Mutations in a nanobody designed against U24-ctenitoxin-Pn1a

The target was U24-ctenitoxin-Pn1a, with the sequence: MVPNCDANGDYMPMQCYQGSNMCSCYDKSGNPITQPSTTLKSCKCLVERHEVESRNLIGSYIPQCEEDGTYQKSQCVGSIGVCFCVNPMTGEKKGDVTRGGVNC

The starting nanobody, numbered sequentially rather than by an antibody scheme, was: DVQLQASGGGSVQAGGSLRLSCVASQNISPNVIMGWYRQVPGSQRERVALIISPVTLYAGSVEGRFTISRDNAKNSIYLQMNNLKPEDSAVYYCRADLTQPYWGQGTQVTVSS

Backbone model:
């Protein structure tokens, strides 16, 4: 089966086996970045995390993800000691940045 | 290697405003931490403001008065400094944290009472 791709020929992030709920997250080149799972709801956080980690930047924000590929409700940037809340599906920041932990 | 060029320093009276600019020699990803630090003679550089999408962070002494911003199209960050106080007088440096840290040349800010 041909993988599901966008108009530019890049892999769509979530690829599923035909006839099952088994899916994996993929980078744009078609490399799997997760094992197959029946519980994936999104690949947005996992793909972003994979991309940022590959850059080896000092102290960068690396998204924290749930196993289902959504963003954890609270996000932290450990290098600078701040946290904030996000929309779990989009990763969009909600509210202000705080020093130390945050309750979402 | 990245070169950073800071500008916009000067002398102002207390209560005044200045805007600092820092231009990078090449495009810098929003994932890179950039920021402003300041130093008075005889002290270590202190962090003033940081920006890394989607967050900004400020030193407590400047919060509410200073605003850091980023213009990716111009490869620049800015520091808008309002309600300046004599204790804000320092040499201000911009910094970018790629695989190693890079510093700009300083720009002097002098606030007189």
């Amino acid at each position: 089966m041909v993988p599901n791709c966008d108009a530019n020929g890049d892999y769509m992030p979530m690829q599923c086996y035909q006839g099952s709920n088994m899916c994996s997250c993929y980078d744009k080149s078609g490399n799997p970045i997760t094992q197959p799972s029946t519980t994936l709801k999104s690949c947005k956080c996992l793909v972003e995390r994979h991309e940022v980690e590959s850059r080896n930047l000092i102290g960068s924000y690396i998204p924290q993800c749930e196993e289902d590929g959504t963003y954890q409700k609270s996000q932290c940037v450990g290098s600078i000691g701040v946290c904030f809340c996000v929309n779990p599906m989009t990763g969009e920041k909600k509210g202000d940045v705080t020093r130390g932990g945050v309750n979402c | 290697d990245v070169q950073l060029q800071a500008s916009g320093g000067g002398s102002v009276q207390a209560g005044g405003s200045l805007r600092l600019s820092c231009v990078a020699s090449q495009n810098i990803s929003p994932n890179v931490i950039m920021g402003w630090y300041r130093q008075v003679p005889g002290s270590q550089r202190e962090r003033v403001a940081l920006i890394i999408s989607p967050v900004t962070l400020y030193a407590g002494s400047v919060e509410g008065r200073f605003t850091i911003s980023r213009d990716n199209a111009k490869n620049s960050i800015y520091l808008q400094m309002n309600n300046l106080k004599p204790e804000d007088s320092a040499v201000y440096y911009c910094r970018a944290d790629l695989t190693q840290p890079y510093w700009g040349q300083g720009t002097q800010v002098t606030v007189s009472s």

All structures and binding outcomes described here are computational predictions, and none has been measured.

The first mutant carried P54K, at a CDR2 proline that rested against target Phe84 and Lys93. For this binder, P54K was predicted to hinder binding, and the starting design remained the running best. The mutant could not be placed on the target with confidence. A positive charge was probably unwelcome beside an aromatic ring and another lysine.

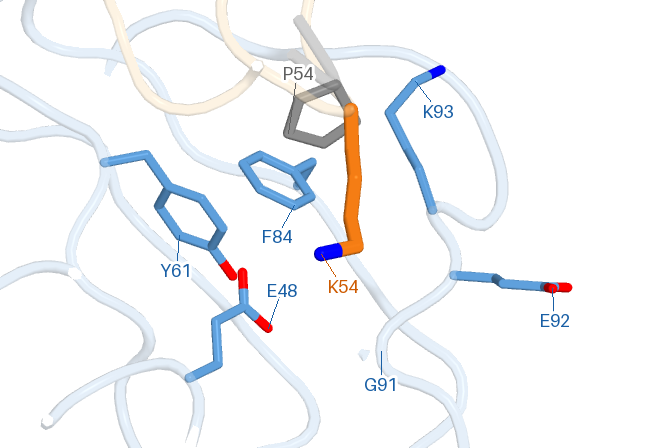
P54K near target Tyr61, Phe84 and Lys93, with the old side chain in gray, the new one in orange and target residues in blue. Here and below, any dashes link polar atoms that lie close in one sampled model; the description keeps to bonds found in a majority of the models.

In L50W+Q100F, the binder lost Leu50 of CDR2, which lay against target Ile80, and Gln100 of CDR3, which grazed target Ile58. Placed in the running best, the pair shifted predicted binding very unfavorably and was dropped. No reliable binding mode emerged. Either large ring may have crowded the interface, but their effects could not be separated.

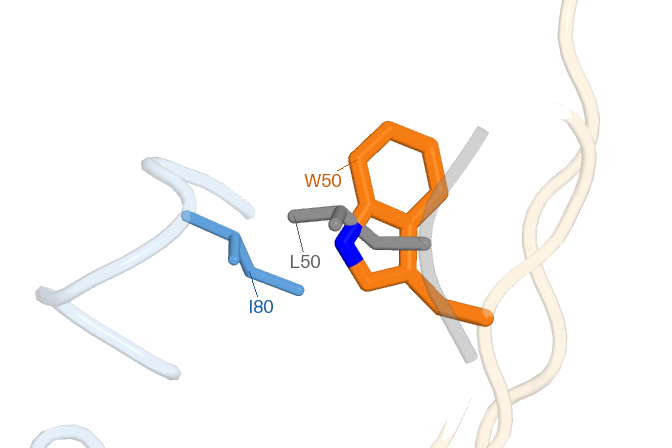
L50W beside target Ile80.

S29P+I33A altered CDR1, where Ser29 hydrogen-bonded to target Arg55 and Ile33 sat against target Gly59. The expected effect on affinity was beneficial, and this mutant became the running best. Pro29 leaned on Arg55, while Ala33 hardly reached Gly59. Binder Asn31 gained a hydrogen bond to target Glu48, along with packing and backbone hydrogen bonding to target Tyr61, although binder Leu57 lost target Val82. A stiffer, less bulky loop may have seated Asn31 better, but neither mutation could be credited alone.

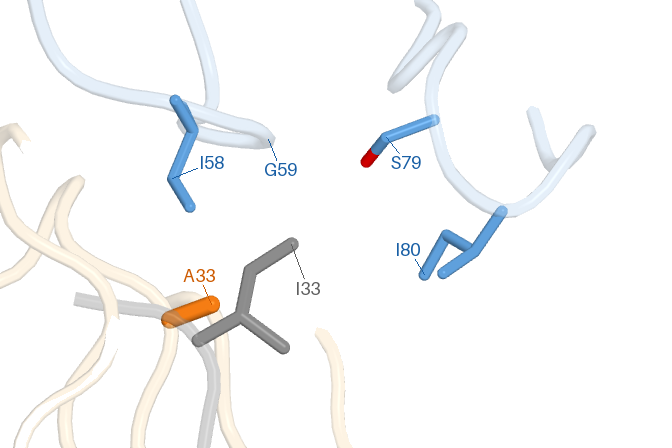
I33A with target Ile58, Gly59, Ser79 and Ile80.

P54V replaced the CDR2 proline, which by then touched target Tyr61 as well as Phe84 and Lys93. For this binder, P54V was predicted to help binding, and it was carried forward. Val54 kept the contacts with Phe84 and Lys93, binder Ser53 took up contact with Tyr61, and binder Ile52 reached target Val77. Valine probably preserved a compact nonpolar surface while freeing the backbone from the proline ring.

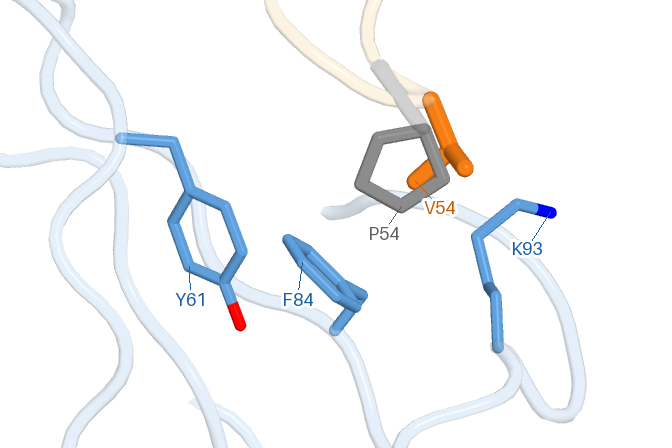
P54V with target Tyr61, Phe84 and Lys93.

V54E put an acid in place of the valine lying against target Phe84 and Lys93. In the running best, it shifted modelled binding very unfavorably and was discarded. Glu54 left Phe84 and only brushed Lys93, forming no salt bridge, while binder Ser53 and Val55 lost target Tyr61 and Val82, respectively. Since lysine had also fared poorly, this site appeared to prefer nonpolar contact to either charge.

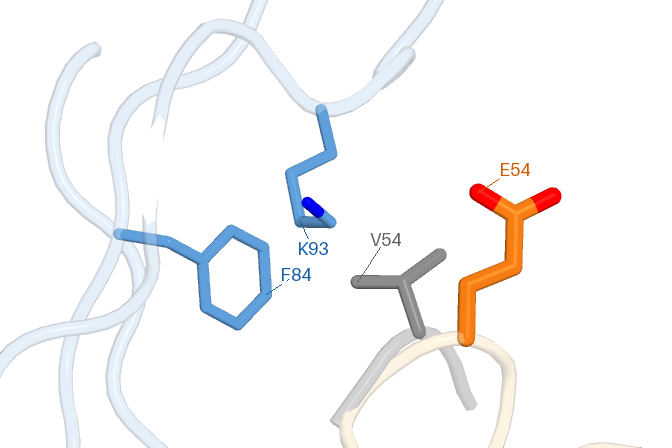
V54E with target Phe84 and Lys93.

V32A shortened a CDR1 side chain that rested on target Leu57. The computed effect on affinity was beneficial, and the mutant became the running best. Ala32 made only faint contact with target Leu57 and Ser60, but binder Pro29 now reached that leucine. The smaller residue may have let the loop settle closer to the target.

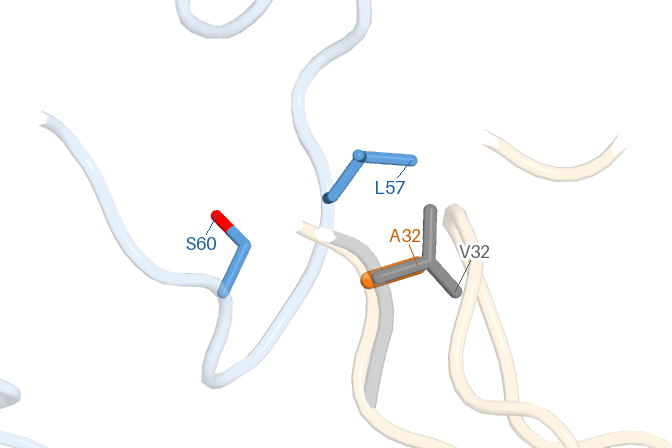
V32A with target Leu57 and Ser60.

T99E changed a CDR3 threonine in contact with target Asn56. For this binder, T99E was predicted to be binding-neutral, and it was not kept. Glu99 formed a salt bridge with target Arg55, while binder Ile52 lost target Ser60. The ion pair may have done little more than repay the cost of shedding water and the lost packing.

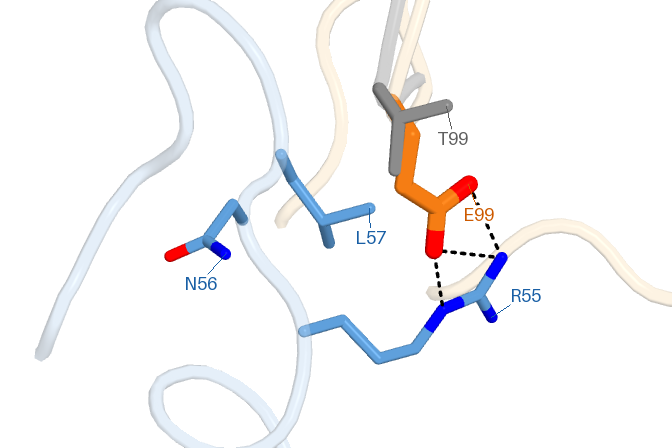
T99E with target Arg55, Asn56 and Leu57.

P30K+P101L replaced Pro30 of CDR1, which had no consistent target contact, and Pro101 of CDR3, which skimmed target Ile58. Placed in the running best, the pair left predicted binding about where it was and was not adopted. Lys30 only just reached target Glu48, Leu101 remained marginal to Ile58, and binder Asp97 lost its contact with Ile58. Both mutated positions seemed too peripheral to matter much.

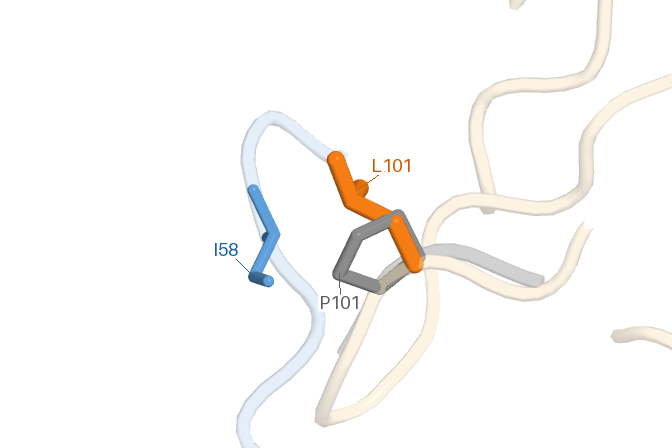
P101L beside target Ile58.

S53V altered the CDR2 serine that lay against target Tyr61. The expected effect on affinity was detrimental, so Ser53 stayed. Val53 still met Tyr61, but binder Ile52 lost target Ser60 and Val77, and binder Val54 lost target Phe84. The branched side chain probably displaced its neighbors from their nonpolar contacts.

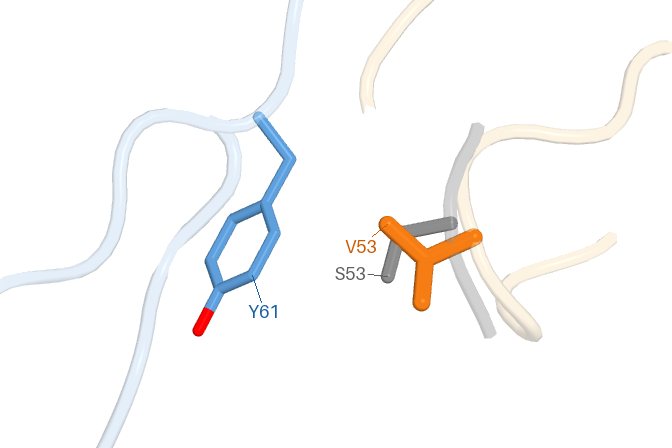
S53V beside target Tyr61.

P30K was then made alone, at the CDR1 proline that lacked a lasting target partner. For this binder, it was computed to be binding-neutral, and the running best was unchanged. Lys30 again came only to the edge of target Glu48. Opposite charges so loosely paired probably contributed little.

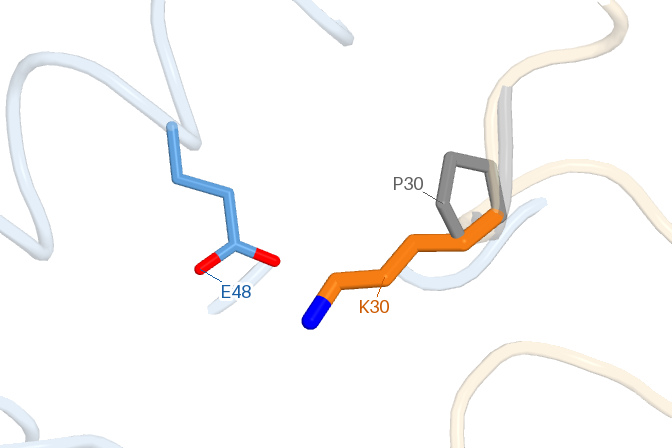
P30K beside target Glu48.

P101R replaced the CDR3 proline at the fringe of target Ile58. In the running best, it left modelled binding essentially where it was and was set aside. Arg101 touched Ile58 just as lightly, and binder Asp97 again lost that residue. Tolerance of both leucine and arginine suggested a largely exposed position.

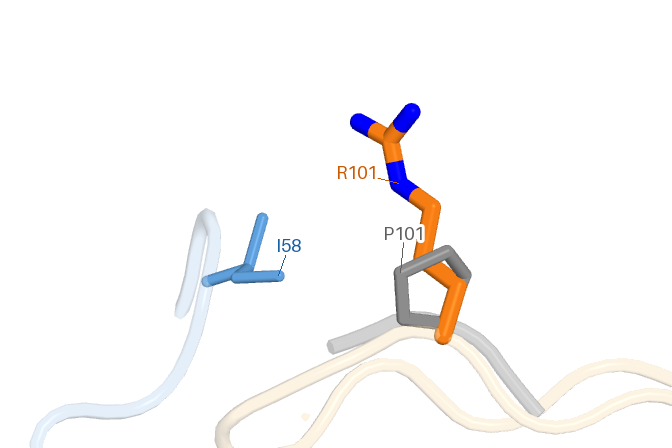
P101R beside target Ile58.

V55Y enlarged a CDR2 valine nestled against target Val82, Phe84 and Val97. The predicted effect on affinity was strongly detrimental, and Val55 was retained. The model gave no dependable arrangement of the complex. This hydrophobic patch on the target probably had room for valine but not for a phenol ring.

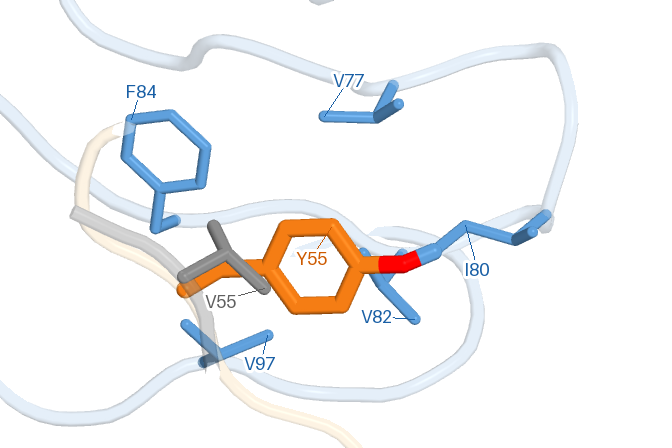
V55Y with target Val77, Ile80, Val82, Phe84 and Val97.

D97N removed the charge from a CDR3 aspartate lying against target Ile58. For this binder, D97N was expected to be binding-neutral, and it was not carried forward. Asn97 held the same contact, suggesting that shape counted for more than charge there.

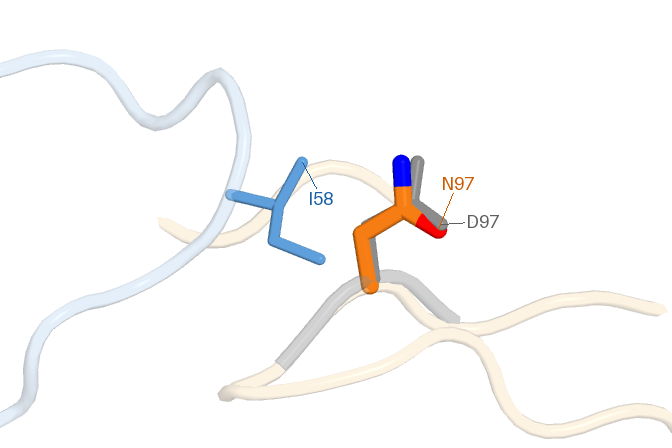
D97N beside target Ile58.

A32N replaced the CDR1 alanine that lightly touched target Leu57 and Ser60. Placed in the running best, it shifted predicted binding unfavorably and was dropped. Asn32 pressed against both residues and hydrogen-bonded to Ser60 and the backbone of target Ile58. Binder Leu57 regained target Val82, but binder Ile52 lost Ser60 and binder Val55 lost Val82. As alanine had also outperformed valine, small size appeared to be worth more here than extra contacts.

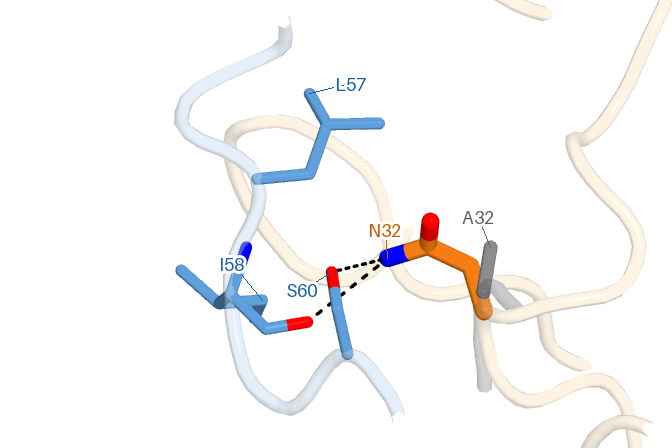
A32N with target Leu57, Ile58 and Ser60.

I52Y changed the CDR2 isoleucine that spanned target Ser60, Tyr61, Val77 and Ile80. The computed effect on affinity was strongly detrimental, and Ile52 stayed. Tyr52 kept those partners and added a hydrogen bond to the backbone of target Gly59. However, binder Ser53, Val54 and Val55 lost target Tyr61, Lys93 and Val82, respectively. The larger ring probably pried the rest of the loop away.

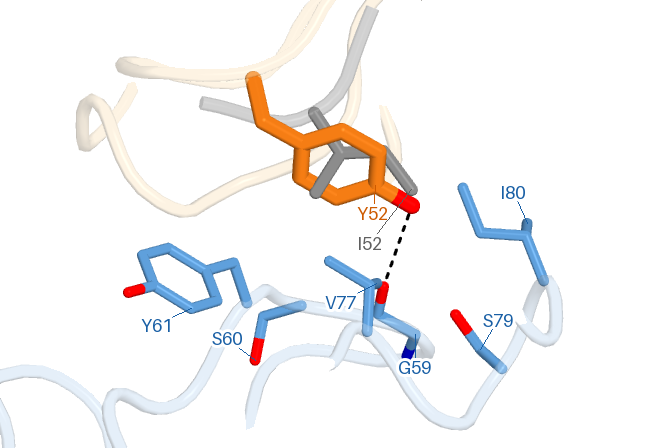
I52Y with target Gly59, Ser60, Tyr61, Val77 and Ile80.

S53V+V54M altered adjacent CDR2 residues, the serine against target Tyr61 and the valine against target Phe84 and Lys93. For this binder, the pair was predicted to hinder binding, and it was discarded. Both new side chains kept those contacts, but binder Ile52 lost target Ser60 and Val77, and binder Val55 lost target Val82. S53V alone had disturbed Ile52 in the same way and could account for the decline, leaving the effect of methionine uncertain.

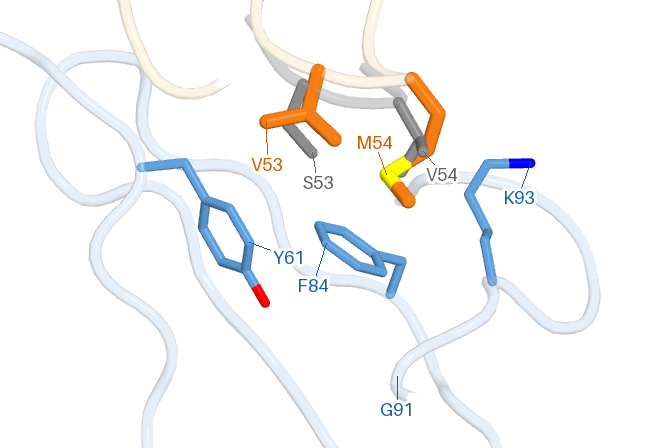
S53V+V54M with target Tyr61, Phe84 and Lys93.

A33S added a hydroxyl to the CDR1 alanine that grazed target Gly59. In the running best, it left predicted binding about where it was and was not kept. Ser33 brushed target Ile58 and Gly59 without forming a hydrogen bond, so the two small residues seemed interchangeable.

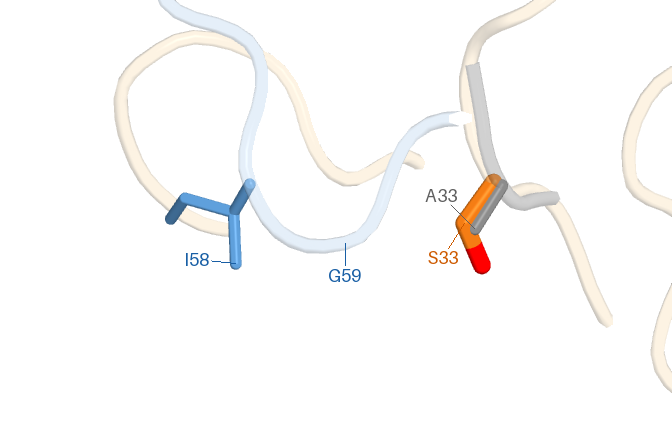
A33S with target Ile58 and Gly59.

The best design overall carried S29P+V32A+I33A+P54V. It was predicted to bind far better than the starting nanobody, with a confidently modelled interface.

Its sequence was: DVQLQASGGGSVQAGGSLRLSCVASQNIPPNAAMGWYRQVPGSQRERVALIISVVTLYAGSVEGRFTISRDNAKNSIYLQMNNLKPEDSAVYYCRADLTQPYWGQGTQVTVSS

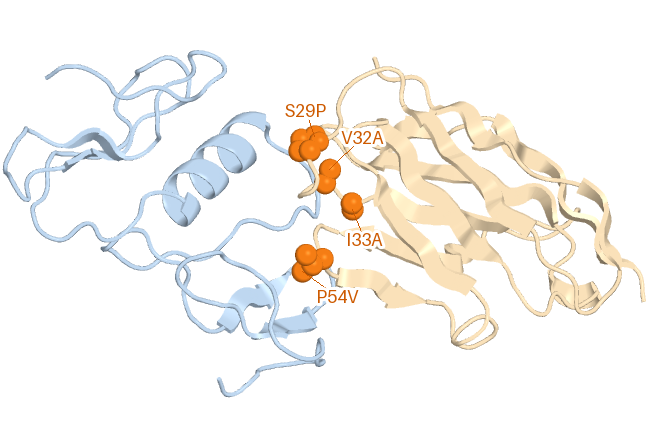
The final complex, with the target in pale blue, the binder in pale orange and side chains that differ from the start as orange spheres.

The predictions favored a compact, mostly nonpolar CDR2 against target Tyr61, Val77, Ile80, Val82, Phe84 and Val97. In the binder, this meant aliphatic residues at Ile52, Val54 and Val55, with a small serine at position 53. In CDR1, they favored alanine at 32 and the pairing of Pro29 with a small residue at 33. Binder Asn31 hydrogen-bonded to target Glu48 and the Tyr61 backbone, binder Leu57 lay against target Ile80, and binder Leu98 paired its backbone with target Ile58, although none of these binder residues was varied.

Binder positions 30, 97, 99 and 101 tolerated the substitutions tried, without predicted gain. The predictions disfavored tyrosine at 52 or 55, either charge at 54, valine at 53, larger side chains at 32, and the paired aromatics at 50 and 100. An added hydrogen bond or salt bridge brought no expected benefit when it came at the expense of CDR2 packing.